# Nanobody candidates against the transcription factor DksA

The target is the RNA polymerase-binding transcription factor DksA from Kushneria, and the binder is a nanobody.

Target, DksA: MNERQMALEALRYDLRERLRHYRPERSGTPGGPQPATEDDMTRHLARTRQELERVERTLLRIASGEGEYCARCMMTLDGWQLTADPCTTLCAHCQAQPWHHDSPR

Starting nanobody: EVQLLESGGGLVQPGGSLRLSCAASGRTSGVVALAWFRQAPGKERELVSEITMFGRTVYADSVKGRFTISRDNSKNTLYLQMNSLKPEDTAVYYCNAYEESRGSETTYWGQGTLVTVSS

The two are predicted to dock like this:
Amino acid sequence: MNERQMALEALRYDLRERLRHYRPERSGTPGGPQPATEDDMTRHLARTRQELERVERTLLRIASGEGEYCARCMMTLDGWQLTADPCTTLCAHCQAQPWHHDSPR
Amino acid sequence: EVQLLESGGGLVQPGGSLRLSCAASGRTSGVVALAWFRQAPGKERELVSEITMFGRTVYADSVKGRFTISRDNSKNTLYLQMNSLKPEDTAVYYCNAYEESRGSETTYWGQGTLVTVSS
């Protein structure tokens, strides 16, 4: 098991524990507005679930031998990208392409 | 914006098979991977299988050898062939699209299709 996989497994455990034990009172700061605090907690939970999904997806790719390849072009991901973000999915080249518009290529 | 619509769920006996479909529409050019998730009653949603746009597939250990993910590019449709079904496979199955652009990640979800495995 490599360092990347171990770090992601630890993060997965932490994120799962946060979701299991999350209560609105635990995240409150003295003096914070209650309605804004509840909305902030809802957005915080959503971000936590999104991060967990991101980690789970990456761990599945690693376990299947696919975790080191760009999902778009199949080139090997650079080590510096994986050090900066263990959940990296696209190589730097594919990240730079403008694929989010209606203009297909 | 990607719209996803699942179908093919139903009631099946243990050992049986089902094939789920997910029709994708809208702006799909930014999609990096398509996936199936499932959520059993009282549990968190879990990733079942994923296929990238270049066709690489991955599977959760619990379904390896029994489930097969595939896609038909001409129909813009994702499939999940489920064989040797077990009661623990009972869940709502969701289609998922993962889109990534520079510095931004977006996911899209279908409404789900129920699979019940019961004798």
């Amino acid at each position: 098991m490599n360092e990347r996989q171990m770090a992601l497994e630890a993060l997965r455990y932490d994120l799962r524990e946060r979701l299991r034990h999350y209560r609105p009172e635990r995240s409150g700061t003295p003096g914070g507005p209650q309605p804004a605090t509840e909305d902030d907690m809802t957005r915080h939970l959503a971000r936590t679930r999104q991060e967990l999904e991101r980690v789970e997806r990456t761990l599945l790719r690693i376990a299947s031998g696919e975790g080191e390849y760009c999902a778009r072009c199949m080139m090997t991901l650079d080590g510096w990208q994986l050090t900066a973000d263990p959940c990296t999915t696209l190589c730097a080249h594919c990240q730079a392409q403008p694929w989010h518009h209606d203009s297909p290529r | 914006e990607v719209q996803l619509l699942e179908s093919g769920g139903g009631l099946v006996q243990p050992g049986g098979s089902l094939r789920l479909s997910c029709a994708a529409s809208g702006r799909t050019s930014g999609v990096v991977a398509l996936a199936w998730f499932r959520q059993a009653p009282g549990k968190e949603r879990e990733l079942v299988s994923e296929i990238t746009m270049f066709g690489r597939t991955v599977y959760a250990d619990s379904v390896k050898g029994r489930f097969t993910i595939s896609r038909d590019n001409s129909k813009n449709t994702l499939y999940l062939q489920m064989n040797s079904l077990k009661p623990e496979d009972t869940a709502v199955y969701y289609c998922n699209a993962y889109e990534e652009s520079r510095g931004s990640e977006t996911t899209y979800w279908g409404q789900g299709t129920l699979v019940t495995v019961s004798s």

Every verdict on binding below comes from a predicted interface; structures and outcomes alike are computed, not measured.

1. The first candidate carries F54S, in CDR2 of the binder. F54 lies against R72 and M74 of the target. Consider this substitution, which tends to improve binding in the predictions, by a plain margin; S54 joins the running best. The new side chain hydrogen-bonds to the backbone of target A71, the two residues also pair backbone to backbone, and S54 touches R72 and C73. A small side chain probably suits this target loop better than a bulky aromatic ring.

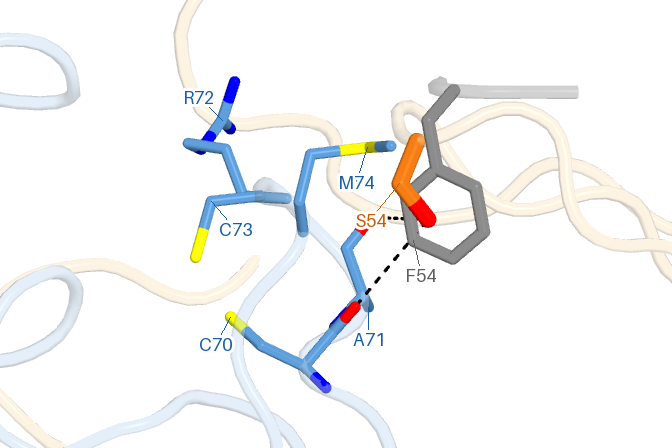
Close-up of F54S beside target residues C70, A71, R72, C73 and M74, with the old side chain in gray, the new one in orange and the target's residues in blue. In every panel, a dashed line is a polar contact in that particular model; the text goes by what most predictions agree on, which may be fewer bonds.

2. Next comes V32L, in CDR1. V32 makes a hydrophobic contact with L90, in a loop of the target. V32L in the binder is expected to lower affinity for the target, and by a wide margin, so V32 stays. The model finds no settled placement for the new interface, so there are no contacts to compare. Leucine is larger than valine, and the extra bulk may be poorly tolerated here.

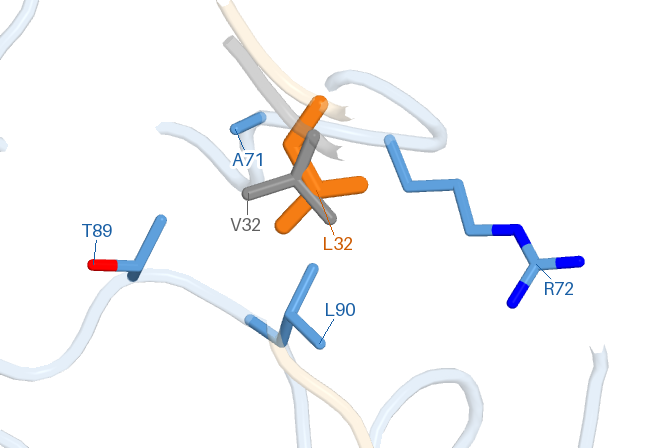
Close-up of V32L in the binder, with target residues A71, R72, T89 and L90.

3. V58A trims a CDR2 side chain that rests on the target's L60, R61, S64 and E66, around the end of a helix. Versus the running best, the V58A variant is probably the stronger binder, by a large margin, and A58 is carried forward. Alanine keeps only the contact with L60, while the backbone of neighboring Y59 gains a hydrogen bond to S64. Fewer side-chain contacts come with a better prediction, which suggests that valine's bulk was a hindrance.

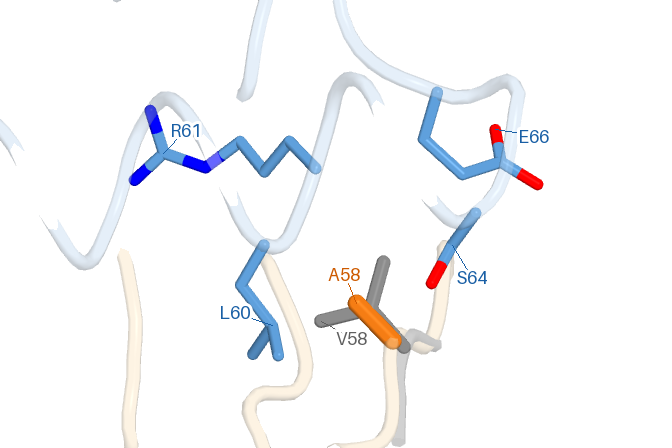
Close-up of V58A in the binder, with target residues L60, R61, S64 and E66.

4. This candidate combines G30D, V32I, S54N and Y98D. In the running best, G30 only grazes R72 and W99, V32 meets L90, S54 holds the C70–C73 loop through hydrogen bonds and close contact, and Y98, in CDR3, lies on R57. What the set produces, where the target is concerned, is weaker predicted binding, so none of it is kept. I32 reaches T89 as well as L90, and D98 forms a salt bridge with R57. N54 keeps its bonds to A71 and C70 but loses touch with R72 and C73. The added charge pairing evidently does not make up for the rest, and the set cannot show which change costs most.

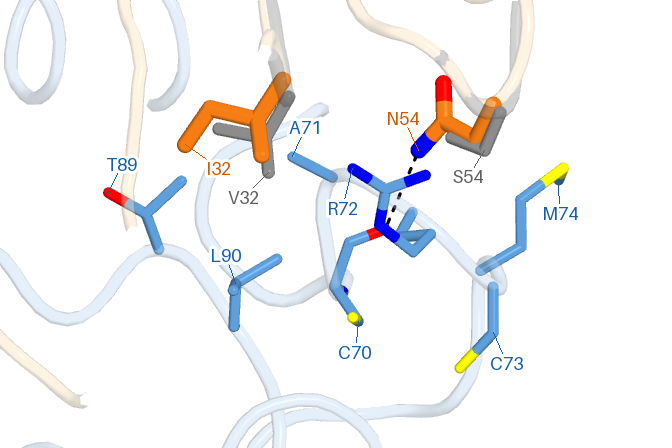
Close-up of S54N and V32I in the binder, with target residues C70, A71, R72, C73, M74, T89 and L90.

5. Four substitutions arrive together: V31I, A33S, S101D and E105Y. V31 hydrogen-bonds to R72 through its backbone, A33 comes near R61, S101 touches W99, and E105 lies against R54. Consider the set, which tends to improve binding in the predictions, by a plain margin; all four join the running best. I31 keeps the backbone bond, S33 gains a hydrogen bond to R57, and D101 makes only slight contact around W99. Y105 spreads over Q50, E51 and R54. The broader aromatic contact and the new polar one may both help, but the gain belongs to the group.

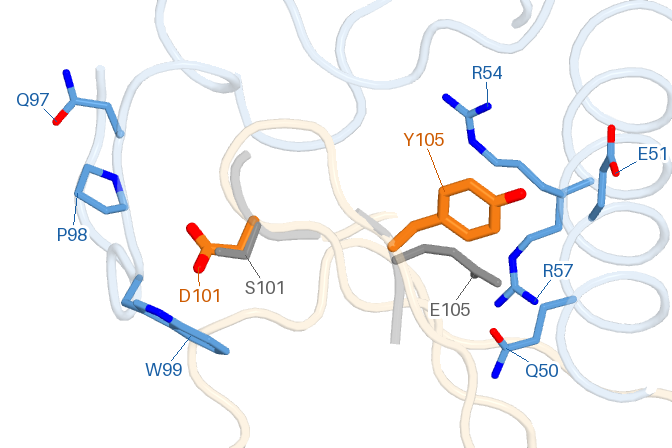
Close-up of E105Y and S101D in the binder, with target residues Q50, E51, R54, R57, Q97, P98 and W99.

6. Here the set is I31D, E99K, R102D and Y105R. I31 offers its backbone bond to R72, E99 has no lasting contact, R102 touches P98, and Y105 covers Q50, E51 and R54. The set in the binder is expected to lower affinity for the target substantially, and the running best is unchanged. R105 now sits near R54, D102 loses P98, and D31 turns to W99. Elsewhere, S33 loses its bond to R57 and V32 its contact with L90. Two positive charges close together at R105 and R54 probably repel, though three other changes share the result.

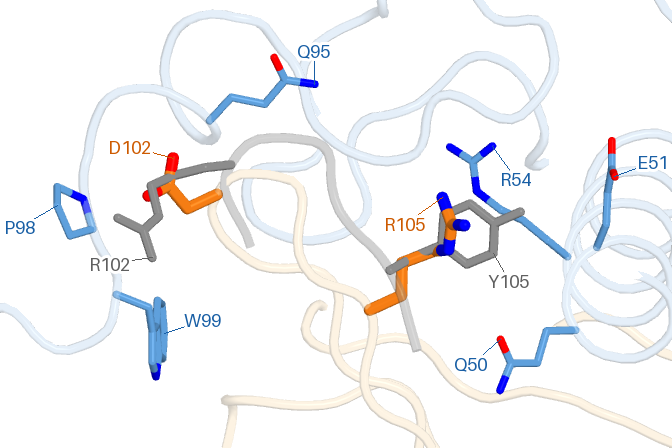
Close-up of Y105R and R102D in the binder, with target residues Q50, E51, R54, Q95, P98 and W99.

7. Y98T is tested alone. Y98 hydrogen-bonds to R54 and lies across R54, R57 and T89. Versus the running best, the Y98T variant is probably the weaker binder, by a plain margin, so Y98 remains. Threonine offers a hydrogen bond to R57 but gives up the broad contact, and S33 loses its own bond to R57. The likely reason is the loss of the large aromatic side chain, which one new polar contact does not replace.

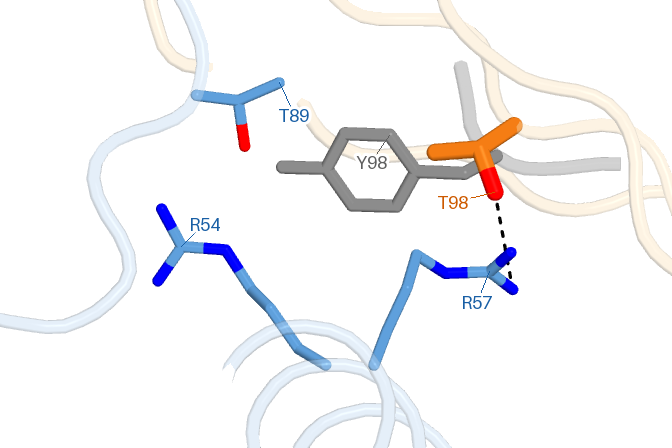
Close-up of Y98T in the binder, with target residues R54, R57 and T89.

8. I31V, S33L, T106I and T107Y come as a group. I31 bonds to R72 through its backbone, S33 hydrogen-bonds to R57, T106 skims Q50, and T107 bonds to Q50 through its backbone and to E53. What the group produces, where the target is concerned, is much weaker predicted binding, and the running best stands. V31 keeps the backbone bond. L33 touches R57, R61 and T89 but cannot hydrogen-bond through its side chain, and Y107 exchanges its former partners for the backbone of R54. Lost polar contacts may contribute, but no single change can be blamed.

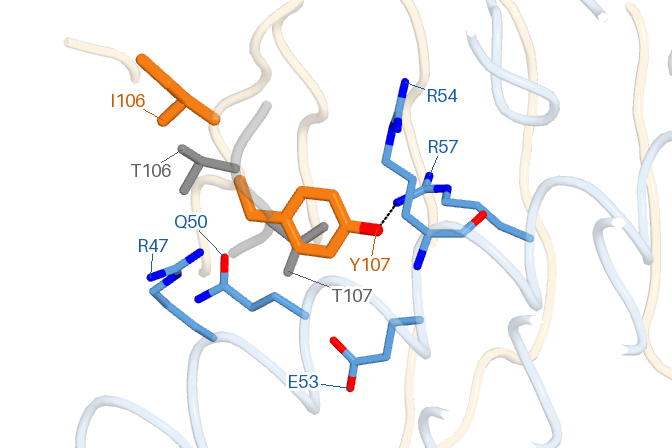
Close-up of T107Y and T106I in the binder, with target residues R47, Q50, E53, R54 and R57.

9. D101T returns to CDR3, where D101 lightly brushes Q97, P98 and W99. Consider D101T, which tends to leave binding alone in the predictions; D101 is retained. T101 has no lasting contact with the target. As the aspartate was making so little contact, its charge probably contributes little here.

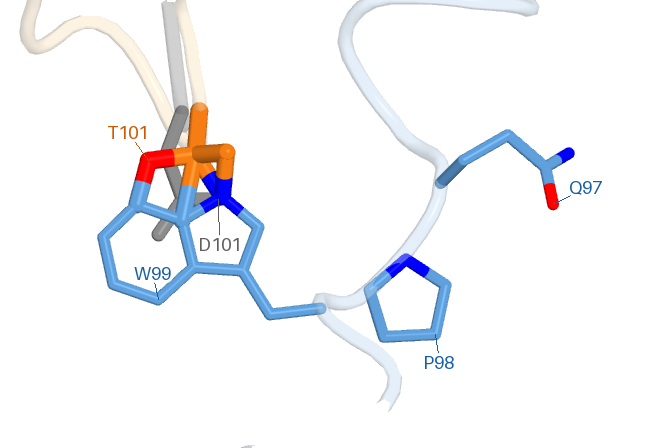
Close-up of D101T in the binder, with target residues Q97, P98 and W99.

10. D101L puts a greasy side chain at the same spot, in place of an aspartate that only skims Q97, P98 and W99. D101L in the binder is expected to leave affinity for the target intact, and D101 again stays. Leucine does settle against W99 and H100, yet this brings no predicted gain. The contacts do not explain why; perhaps the added hydrophobic contact is offset elsewhere.

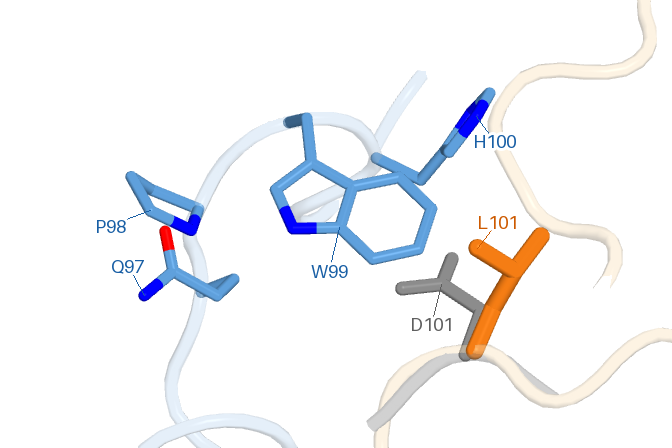
Close-up of D101L in the binder, with target residues Q97, P98, W99 and H100.

11. G30D, V32I and Y98D reappear, now with A58V. G30 grazes R72 and W99, V32 meets L90, A58 touches L60, and Y98 engages R54, R57 and T89. Versus the running best, this variant is probably the weaker binder, by a large margin, and nothing is carried over. V58 again spreads over L60, R61, S64 and E66, and D98 pairs with R57 but gives up R54 and T89. The bulk of V58 may again be unwelcome, though the other three changes cloud the picture.

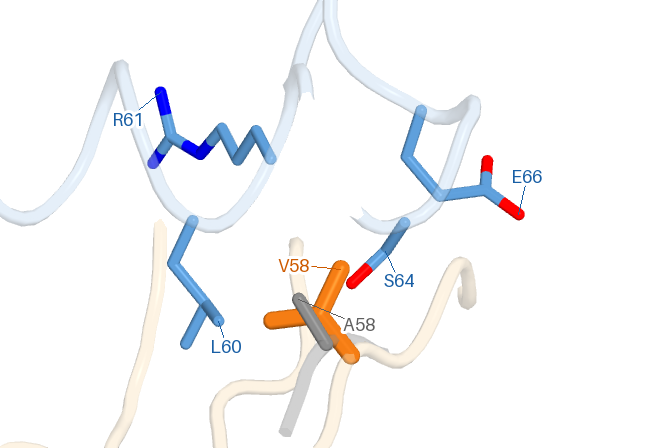
Close-up of A58V in the binder, with target residues L60, R61, S64 and E66.

12. E50F changes an acidic CDR2 residue that forms salt bridges with R57 and R61 on the target's helix. What E50F produces, where the target is concerned, is far weaker predicted binding, so E50 is kept. The model offers no settled placement with F50, leaving no contacts to examine. The simplest inference is electrostatic: phenylalanine has no negative charge to offer the two arginines.

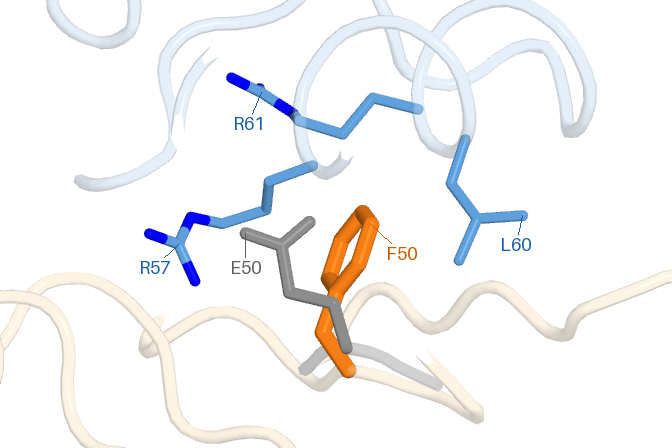
Close-up of E50F in the binder, with target residues R57, L60 and R61.

13. R102F alters a CDR3 residue that rests against P98. Consider R102F, which tends to leave binding alone in the predictions; R102 stays in the running best. F102 only skims P98, while R45, in the binder's framework, gains a salt bridge with E53. The contact at P98 probably matters little, or the new salt bridge makes up for it.

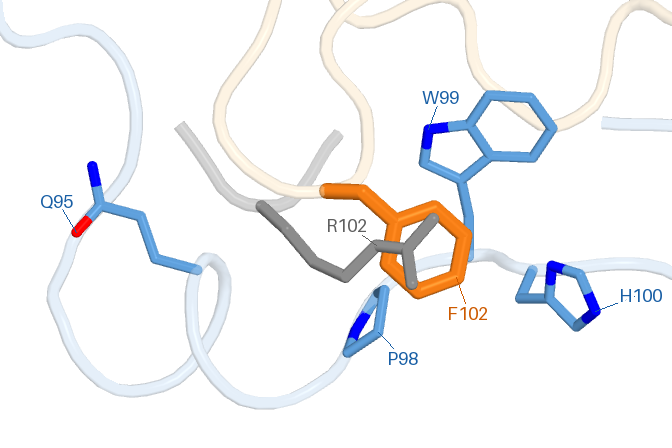
Close-up of R102F in the binder, with target residues Q95, P98, W99 and H100.

14. The next set is S29K, G30H, R56F and N96L. S29 touches H101, G30 skims R72 and W99, R56 forms a salt bridge with E66 and lies on Y69, and N96 hydrogen-bonds to R57. The set in the binder is expected to lower affinity for the target by a wide margin, so none of it enters the running best. H30 gains a hydrogen bond to the backbone of P98, and F56 still covers E66 and Y69 while adding M74. But F56 has no charge for E66, and L96 touches R57 without the hydrogen bond. Those polar losses plausibly weigh more, though their shares cannot be separated.

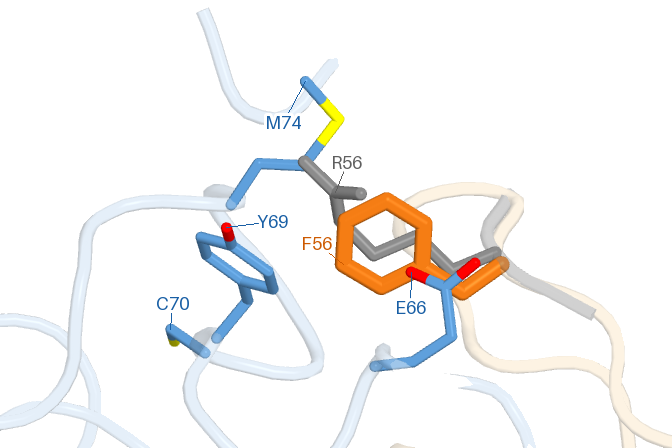
Close-up of R56F in the binder, with target residues E66, Y69, C70 and M74.

15. V32P revisits the CDR1 valine that meets L90. Versus the running best, the V32P variant is probably the weaker binder, by a large margin, and V32 stays. P32 touches T89 instead of L90. Around it, S33 loses its hydrogen bond to R57, and Y98 bonds to R61 rather than R54. Proline is unusually rigid and may disturb the loop, which would fit these wider shifts.

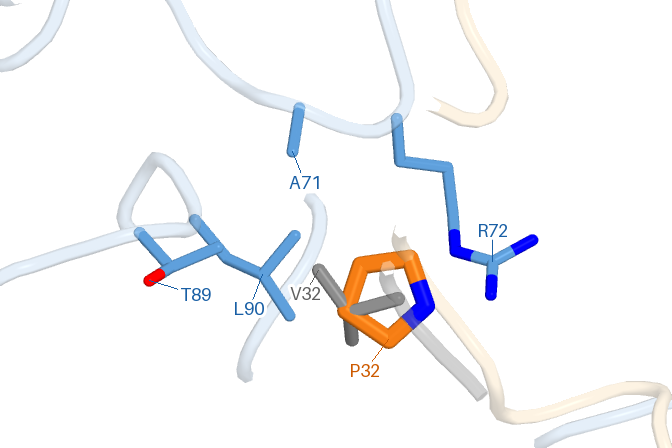
Close-up of V32P in the binder, with target residues A71, R72, T89 and L90.

16. V32S tries a small polar residue in place of the valine on L90. What V32S produces, where the target is concerned, is weaker predicted binding, by a plain margin; V32 is retained. S32 only skims A71, R72 and L90, and S33 again loses its bond to R57. Serine is smaller and more polar than valine, so it probably makes a poorer partner for greasy L90.

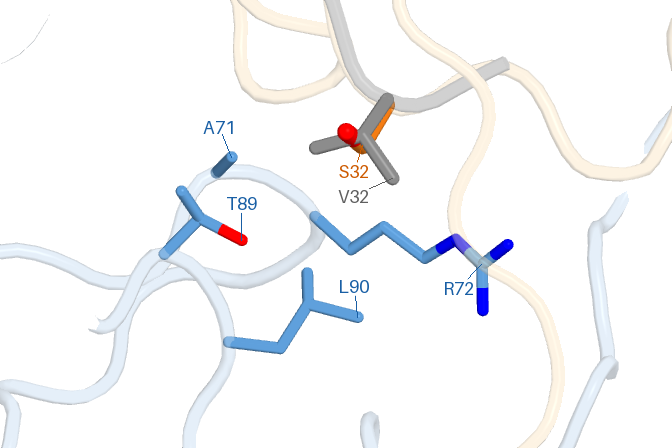
Close-up of V32S in the binder, with target residues A71, R72, T89 and L90.

17. T52Y enlarges a CDR2 residue that touches A71. Consider T52Y, which tends to worsen binding in the predictions, by a plain margin, so T52 remains. Y52 reaches R61 and E66 as well as A71, but E50 loses its close contact with R61, and S54 its hydrogen bond to the backbone of C70. The larger ring probably disturbs its neighbors more than its own contacts repay.

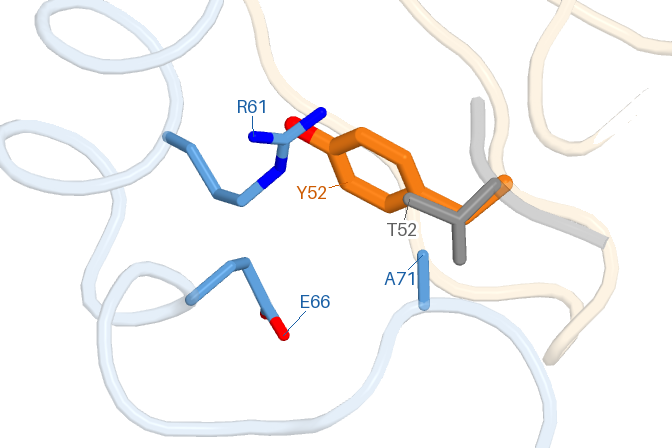
Close-up of T52Y in the binder, with target residues R61, E66 and A71.

18. S29R, S54A, T57R and Y105F are tried together. S29 touches H101, S54 bonds to the C70–A71 stretch through side chain and backbone, T57 skims S64 and E66, and Y105 covers Q50, E51 and R54. The set in the binder is expected to leave affinity for the target intact, and the running best is kept. R29 gains a salt bridge with the target's D102, and A54 keeps only the backbone pairing with A71 and its contacts with R72 and C73. F105 covers the same residues as tyrosine did. The hydroxyls of S54 and Y105 may be dispensable, unless gains and losses cancel within the set.

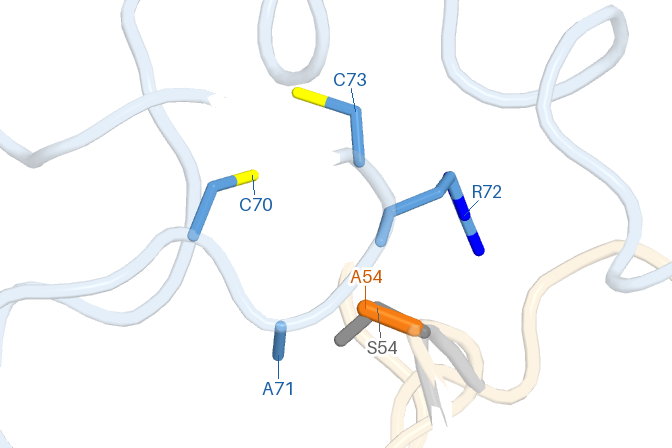
Close-up of S54A in the binder, with target residues C70, A71, R72 and C73.

19. The last candidate joins I31S, A35L, Y98I and G103R. I31 has its backbone bond to R72, A35 and G103 come near R57 and Q95, and Y98 engages R54, R57 and T89. Versus the running best, this variant is probably the weaker binder, by a plain margin, and is set aside. S31 loses the bond to R72, L35 gains contact with R57, and I98 keeps R57 alone. Isoleucine lacks tyrosine's ring and hydroxyl, a likely part of the loss, but the four changes are not separated.

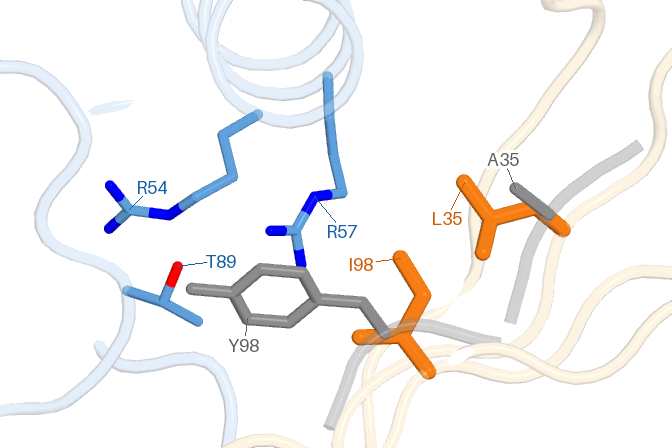
Close-up of Y98I and A35L in the binder, with target residues R54, R57 and T89.

The overall best is the candidate from paragraph 5, which carries F54S, V58A, V31I, A33S, S101D and E105Y. It is predicted to bind far more strongly than the starting nanobody.

Final nanobody: EVQLLESGGGLVQPGGSLRLSCAASGRTSGIVSLAWFRQAPGKERELVSEITMSGRTAYADSVKGRFTISRDNSKNTLYLQMNSLKPEDTAVYYCNAYEEDRGSYTTYWGQGTLVTVSS

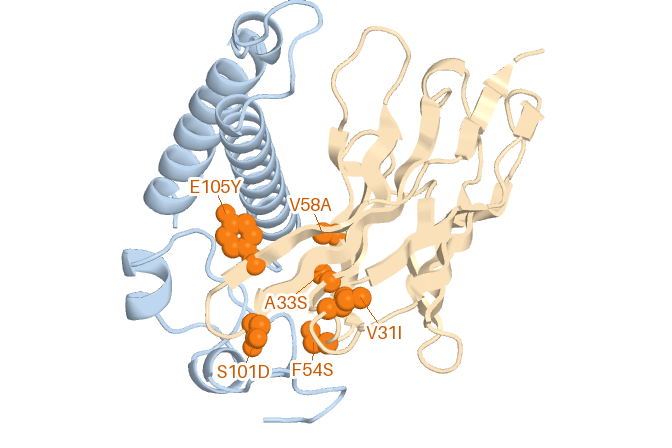
The whole final complex, with the target in pale blue, the binder in pale orange and the side chains that differ from the start as orange spheres.

What does this target want from a binder? The predictions favor an acidic residue at position 50, facing the target's R57 and R61; losing that charge is costly. At position 98 they favor tyrosine, whose broad contact with R54, R57 and T89 is not matched by threonine alone, nor by aspartate or isoleucine within larger sets.

Position 32 favors valine against L90. Leucine, proline and serine each do worse on their own, and isoleucine appears only in weaker sets. In CDR2, position 58 favors small alanine, position 52 favors threonine over tyrosine, and position 54 favors a small residue beside A71. Serine beats phenylalanine there, and alanine is tolerated within a neutral set.

Other lessons are less certain because the changes came in groups. An aromatic residue at position 105 looks suitable beside Q50, E51 and R54, while arginine there risks repulsion. Serine at 33, arginine at 56 and asparagine at 96 supply polar or charged contacts that seem worth keeping. Positions 101 and 102 look more forgiving, since single substitutions there change little.

The predictions advise against burying bulk at 58 or 52, giving up the negative charge at 50, or placing positive charge beside R54. They also caution that a new contact, even a salt bridge, is no guarantee of a better design.